The surface that the binder covered on its target, a BglG family transcription antiterminator from Bacilli, was built mostly from helices and loops. It combined a largely polar helical stretch, a loop carrying histidine, methionine and aspartate, and a cluster of hydrophobic side chains.

The target sequence: MGTAQLLLLKLKNQFPNELNILGTTEYYELKKQPLYDIDFVISTIPIPEKLPVPVIQISTLLGNQDVSKIEKLVHHDFEIIENYMRKSFTYLKRDFSSKEEVIYFLGDRLMEDGIVNSNFIHSVLERENYSPTSFGNLVAIPHPMDPQVNDTFWSIVTLKQPIQWDDKPVQFICLLNVSKQNQMEESKPMYDVLMKLLDNRRIIHRLLQCETYEELKKVLRSL

The starting binder, a nanobody: QVQLQESGGGLVQPGGSLRLSCSASGSIANFDSMGWYRQALGKQRELVANILRDGKEYYIDSVKGRFTISRDNAKNMVYLQMNSLKPEDTAVYFCNARKFLNKLGLIPESYWGQGTQVTVSS

The two are predicted to dock like this:
């Protein structure tokens, strides 16, 4: 077994749920490869070129400092998610029958706290009328046409049973309350994390089993 | 950057009609939504009507049956025909264009005109 294959096995054993390792390459071939769908590169040698993705240099032995570097990067998505989560706006195992019921419920909770006015609900429904926010994998991501809050956070609902959200079943709802400030700087990382969630059927299934907010956070850490 | 310019506002008697026009400095064919918003004195801006790329129209309840939105992609124009006007329709009317940059529609590019005053008074 070669040194690269041994390091690959060590990485898979150390990060079995955190890394999707797409392959290995020689340094001289790295410049010739498209990196568009790569989150980062792990290297055992210095890479002097500026790449379009982060490069993490580690030793071939995968020591404790190397593991720590990788852990910080692989949990970056959860750090983004955790910044947007709010216990007081997370509602698990609820029993609603339509997207309108969910949207009114969530909007009413925000209005009760003085975070938004009645325009918020109308803006979310306007966005739904433009194009439904049911994106598959039992997930809906409703949001208003324009930002309406001062700080970005998510309202989360899981349902006991799926409901029809236009042409798709939905059981996990993430209402995006996007800040009027900083929306451009936040949109790309938030979009990337949400797309990873939409593509992860196993994670959604586990999220739907959660009965507490802390269980929900634990599952999202494994994204 | 697309610039939007409204015209056709003015003073009208209750029951009267106005046609608002919105001229774009560039092609409107690439926008996902074109629409009209209004803002009455002391109130928040609200949607009045929009028209999507595929031609679907949306109206708020208070204007259904009285207002008609349309677009002419060849002339880069969007129109709002306002009939049976009421004093409650008094507001500054703004043209809006939106372009969604991703499938989620999280950060649309949004362009606004400067507004045109519509006053309905006896």
């Amino acid at each position: 077994m070669g040194t690269a294959q041994l390091l690959l096995l060590k990485l898979k054993n150390q990060f079995p749920n955190e890394l999707n390792i797409l392959g290995t390459t020689e340094y001289y071939e790295l410049k010739k490869q498209p990196l568009y769908d790569i989150d980062f590169v792990i290297s055992t040698i210095p890479i002097p070129e500026k790449l379009p993705v982060p490069v993490i240099q580690i030793s071939t032995l995968l020591g404790n400092q190397d593991v720590s570097k990788i852990e910080k990067l692989v949990h970056h998505d959860f750090e983004i998610i955790e910044n947007y989560m709010r216990k007081s706006f997370t509602y698990l195992k609820r029993d609603f029958s339509s997207k309108e019921e969910v949207i009114y419920f969530l909007g009413d909770r925000l209005m009760e706290d003085g975070i938004v006015n009645s325009n918020f609900i109308h803006s979310v429904l306007e966005r739904e009328n433009y194009s439904p926010t049911s994106f598959g994998n039992l997930v809906a991501i409703p949001h208003p046409m324009d930002p309406q809050v001062n700080d970005t956070f998510w309202s989360i609902v899981t349902l006991k049973q799926p409901i029809q959200w236009d042409d798709k079943p939905v059981q996990f709802i993430c209402l995006l309350n996007v800040s009027k400030q900083n929306q451009m700087e936040e949109s790309k990382p938030m979009y990337d994390v949400l797309m990873k969630l939409l593509d992860n059927r196993r994670i959604i299934h586990r999220l739907l089993q959660c009965e507490t907010y802390e269980e929900l956070k634990k599952v999202l850490r494994s994204l | 950057q697309v610039q939007l310019q409204e015209s056709g506002g003015g003073l009208v008697q209750p029951g009267g009609s106005l046609r608002l026009s919105c001229s774009a400095s560039g092609s409107i064919a690439n926008f996902d939504s074109m629409g009209w918003y209004r803002q009455a004195l002391g109130k928040q801006r609200e949607l009045v009507a929009n028209i999507l790329r595929d031609g679907k129209e949306y109206y708020i309840d208070s204007v259904k049956g009285r207002f008609t939105i349309s677009r002419d992609n060849a002339k880069n124009m969007v129109y709002l025909q306002m009939n049976s006007l009421k004093p409650e329709d008094t507001a500054v009317y703004f043209c809006n264009a939106r372009k969604f940059l991703n499938k989620l529609g999280l950060i649309p590019e949004s362009y606004w005109g400067q507004g045109t005053q519509v006053t309905v008074s006896s």

Residues are numbered sequentially along each chain, not by an antibody scheme. Every structure and every verdict on binding came from computation, not measurement.

The first design carried D32L/I107L/P108F, which was predicted to make the binder inferior to the starting sequence. In the binder's CDR1, Asp32 had hydrogen-bonded to target Tyr130, while in CDR3, Ile107 had rested on target Gln183 and Ser187 and Pro108 had grazed target Met145. The new complex could not be modelled reliably, and the loss could not be assigned to any one substitution.

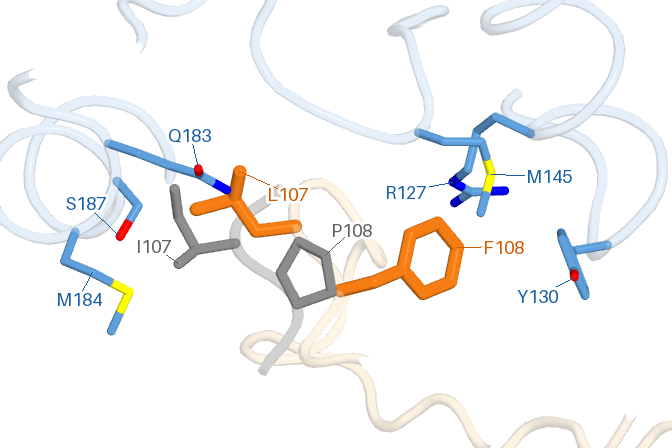
I107L and P108F near target Met145, Gln183 and Ser187, with old side chains gray, new ones orange and target residues blue. Here and below, any dashes link polar atoms that lie close in one sampled model; some don't hold up in repeat predictions, and the text doesn't count them.

D32I impaired predicted binding. Isoleucine is branched and nonpolar, so its side chain cannot reproduce the hydrogen bond from binder Asp32 to target Tyr130. That was a plausible cause, although no dependable structure emerged to confirm it.

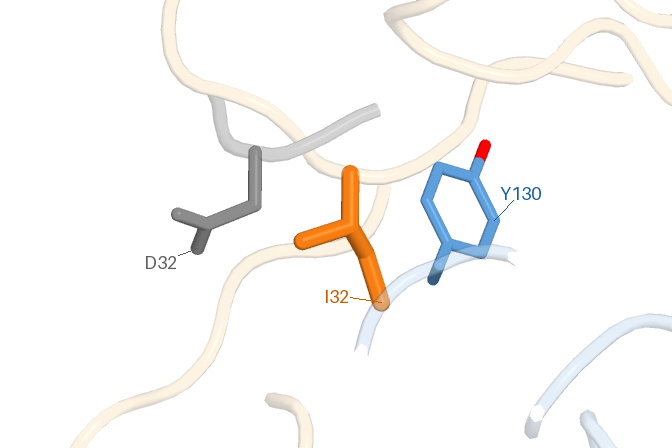
D32I beside target Tyr130.

What D32G produced was weaker predicted binding, again with the binder's placement uncertain. Glycine removes the side chain that had both touched and hydrogen-bonded to target Tyr130. Since a tiny residue failed as a bulkier one had, the missing polar group seemed a better explanation than crowding.

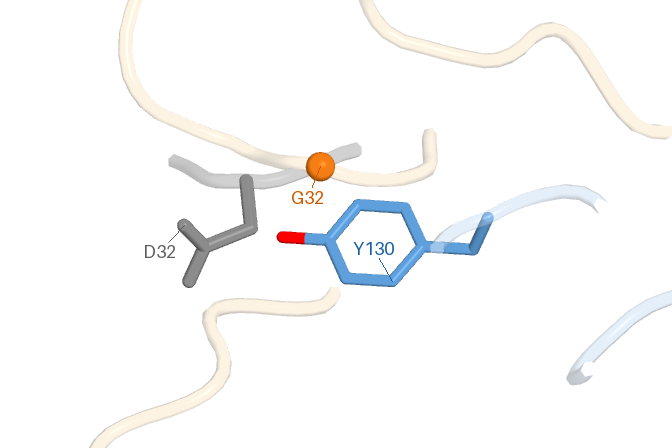
D32G beside target Tyr130.

Set against the running best, still the starting sequence, S33A/L52F/D54N was computed to bind better. In CDR2, Leu52 had touched only target Tyr130, whereas Phe52 also reached Glu126 and Met145. Binder Asp54 had lacked a steady partner, but Asn54 lay against target Tyr130 and hydrogen-bonded to its backbone. In CDR1, Ala33 gave up serine's contact with that tyrosine and only brushed target Met145. Binder Lys56 also gained a hydrogen bond to the backbone of target Asn129. A closer fit of CDR2 against the helix may have explained the gain, though no substitution was tested alone. All three were carried forward.

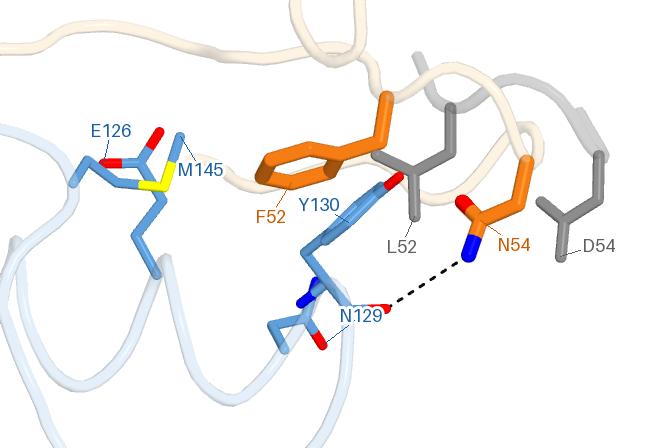
L52F and D54N with target Glu126, Asn129, Tyr130 and Met145.

F52Y/Y58H/L104F seemed to hurt predicted binding badly. Binder Leu104 had sat among target Phe135, Ile141, Tyr191 and Leu194, a hydrophobic site where a larger, rigid ring might not fit. Binder Phe52 and Tyr58 had both leaned on target Glu126. With two regions altered and no trustworthy model of the result, the cause stayed open.

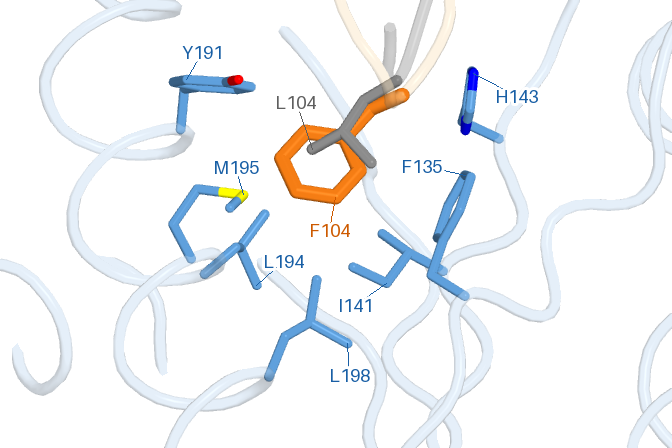
L104F among target Phe135, Ile141, Tyr191, Leu194 and Met195.

In terms of predicted binding, Y58F left the binder about on par with the running best. This CDR2 ring kept its contact with target Glu126 and added Asn129, suggesting that the tyrosine hydroxyl contributed little. The substitution was not kept.

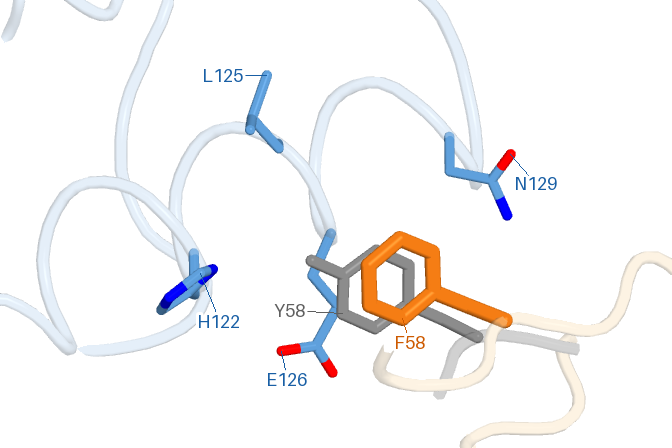
Y58F near target His122, Leu125, Glu126 and Asn129.

Y58R was expected to impair binding. An arginine near target Glu126 might promise a salt bridge, but the prediction settled on no clear arrangement. Since phenylalanine had been tolerated, a flat ring probably suited this spot better than a flexible, charged chain.

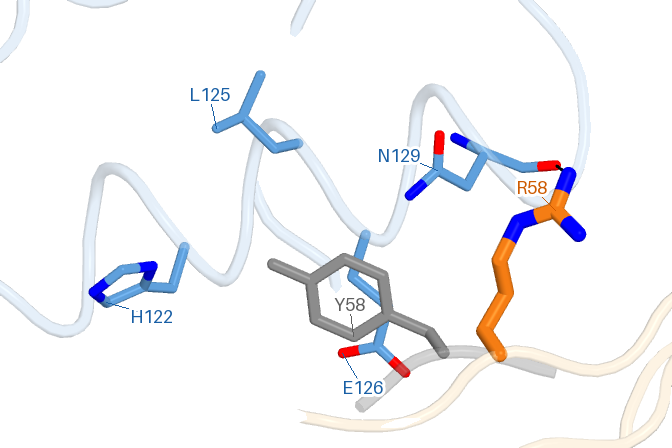
Y58R near target His122, Leu125, Glu126 and Asn129.

What L106F produced was much tighter predicted binding. In CDR3, Leu106 had contacted target His143, Leu176 and Tyr191; phenylalanine kept these partners and extended to Met190. The larger ring presumably filled hydrophobic space that leucine had left empty. Nearby, binder Arg98 traded its packing against target Asp146 for a hydrogen bond to the Met145 backbone, and binder Pro108 settled against target Asp146 and Pro147. This design became the running best.

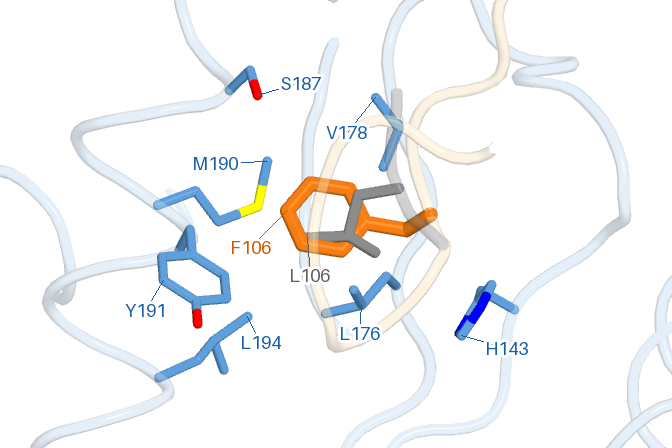
L106F among target His143, Leu176, Met190, Tyr191 and Leu194.

Compared with that design, P108G was computed to be worse. Glycine held no steady contact where proline had met target Asp146 and Pro147, and binder Arg98 lost its new hydrogen bond. Replacing the most constrained residue with the most flexible may have loosened CDR3, besides removing a side chain from the interface.

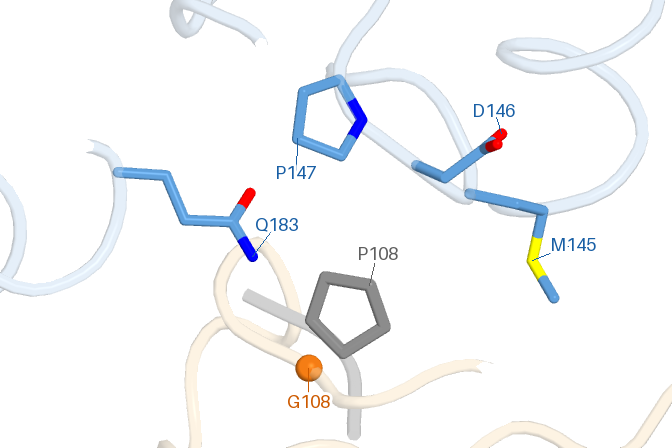
P108G near target Met145, Asp146 and Pro147.

D32F appeared to hurt predicted binding severely. A phenyl ring could in principle stack on target Tyr130, but it cannot supply the aspartate's hydrogen bond, and no reliable complex was obtained. As with isoleucine and glycine, the result pointed to a need for that polar interaction.

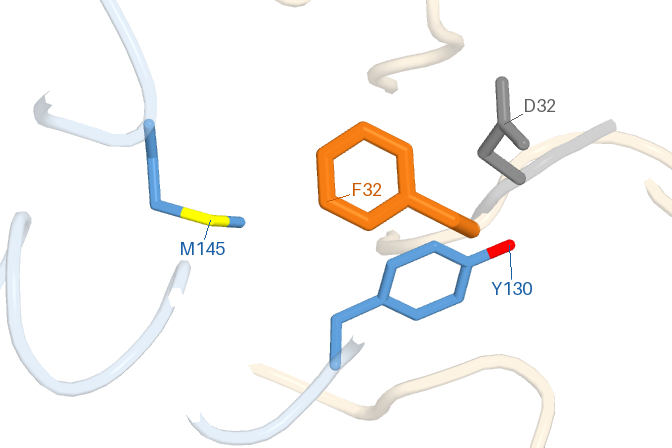
D32F near target Tyr130 and Met145.

As a binder of the target, the F52Y design was predicted to be far inferior to the running best. Tyr52 hydrogen-bonded to target Glu126 and stayed against Tyr130, but it lost phenylalanine's packing with Glu126 and Met145. Binder Asn54 also stopped resting on target Tyr130, and binder Lys56 lost its bond to the target Asn129 backbone. Accommodating the hydroxyl apparently disturbed CDR2, so that a new hydrogen bond cost more than it returned.

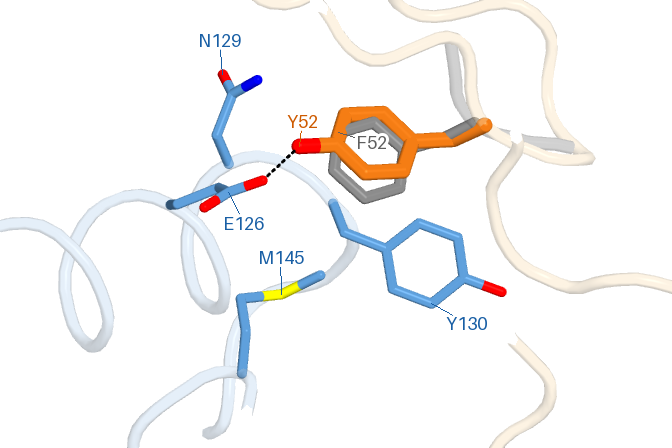
F52Y with target Glu126, Asn129, Tyr130 and Met145.

N102G weakened modelled binding. In CDR3, Asn102 had lain against target Tyr191, which glycine scarcely reached. Some contacts appeared elsewhere, but binder Pro108 left target Asp146 and Pro147, and binder Asn54 lost its bond to the target backbone. A more flexible loop may have shifted the binder's overall seating.

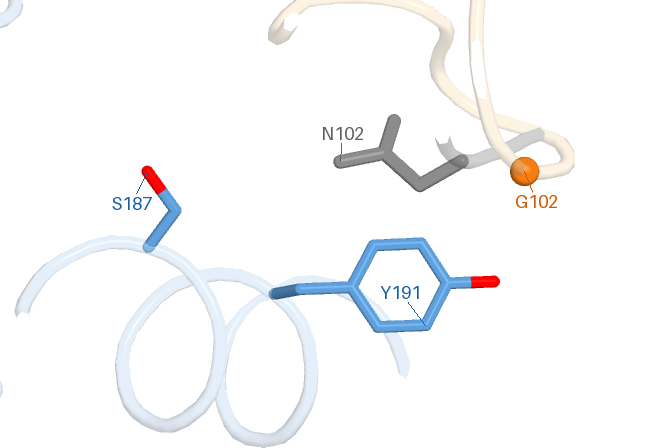
N102G near target Ser187 and Tyr191.

What P108K brought was tighter computed binding. Lysine lay against target Met145 in place of proline's contacts with Asp146 and Pro147. Binder Tyr37, in the framework, now touched and hydrogen-bonded to target Asp146, and binder Phe100 reached target Arg127, although binder Ile107 left target Gln183. No salt bridge from Lys108 was seen, so the benefit may have come from its long aliphatic stem and these adjustments. Proline's rigidity was evidently dispensable, and Lys108 was carried forward.

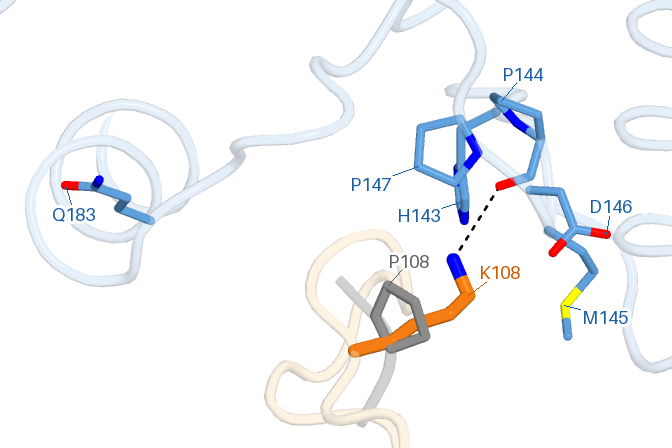
P108K near target Met145, Asp146, Pro147 and Gln183.

Against the new running best, K56R came out worse in the prediction. Lysine and arginine both carry a positive charge, and both hydrogen-bonded from CDR2 to the backbone of target Asn129. The contacts did not explain the difference.

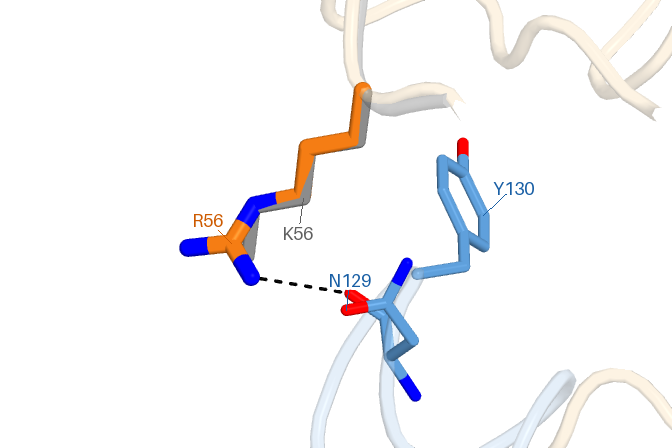
K56R beside target Asn129 and Tyr130.

G105S seemed to do great harm to predicted binding. Binder Gly105 had hydrogen-bonded through its backbone to target His143. Glycine permits tight turns and close approaches that a side chain can obstruct, a likely reason here, though the serine variant gave no convincing structure.

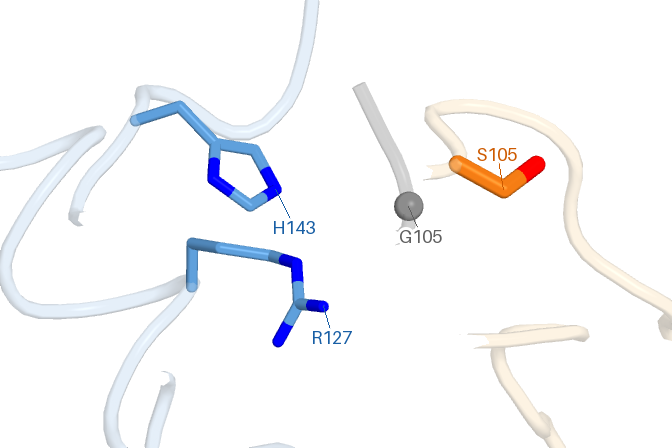
G105S near target Arg127 and His143.

Y58F/G105A/F106I was predicted to make the binder far inferior to the running best. Binder Ala105 kept the backbone bond to target His143 and touched Arg127. Binder Ile106 retained target His143 and Leu176 but lost Met190, Tyr191 and Leu194, while binder Phe58 spread from target Glu126 to Leu125 and Asn129. The hydrogen bonds from binder Asp32 and Lys56 also vanished. Since Y58F alone had been neutral earlier, suspicion fell on the CDR3 pair, whose effects could not be separated.

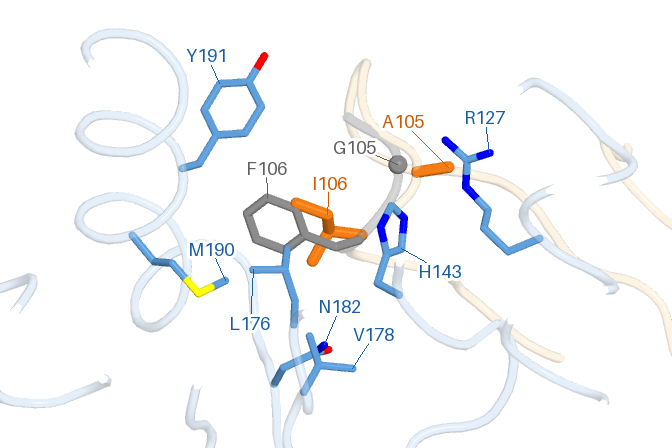
F106I and G105A with target Arg127, His143, Leu176, Met190 and Tyr191.

The best design overall carried S33A/L52F/D54N/L106F/P108K and was predicted to bind far better than the start.

Its sequence: QVQLQESGGGLVQPGGSLRLSCSASGSIANFDAMGWYRQALGKQRELVANIFRNGKEYYIDSVKGRFTISRDNAKNMVYLQMNSLKPEDTAVYFCNARKFLNKLGFIKESYWGQGTQVTVSS

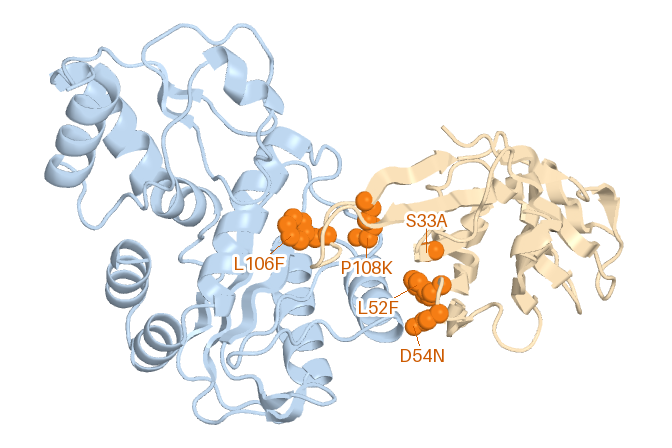
The final complex, with the target pale blue, the binder pale orange and side chains that differ from the start as orange spheres.

For this target, the predictions favored a binder that engaged two neighbouring patches. On the hydrophobic one, CDR3 placed Leu104 among target Phe135, Ile141, Tyr191, Leu194 and Met195, and the large aromatic Phe106 against target Leu176, Met190 and Tyr191. Between them, binder Gly105 offered its backbone to target His143. Side chains were preferred to glycine at binder positions 102 and 108, with lysine the best tried at 108, while binder Arg98 and Tyr37 supplied a salt bridge and a hydrogen bond to target Asp146.

On the helix bearing target Glu126, Asn129 and Tyr130, the predictions favored a binder with a hydrogen-bonding aspartate at 32, phenylalanine at 52, lysine at 56 and tyrosine or phenylalanine at 58, with Ala33 and Asn54 supported only as part of a group. They argued against nonpolar residues or glycine at 32, a hydroxyl on the ring at 52, arginine at 56 or 58, and serine, or perhaps any side chain, at 105.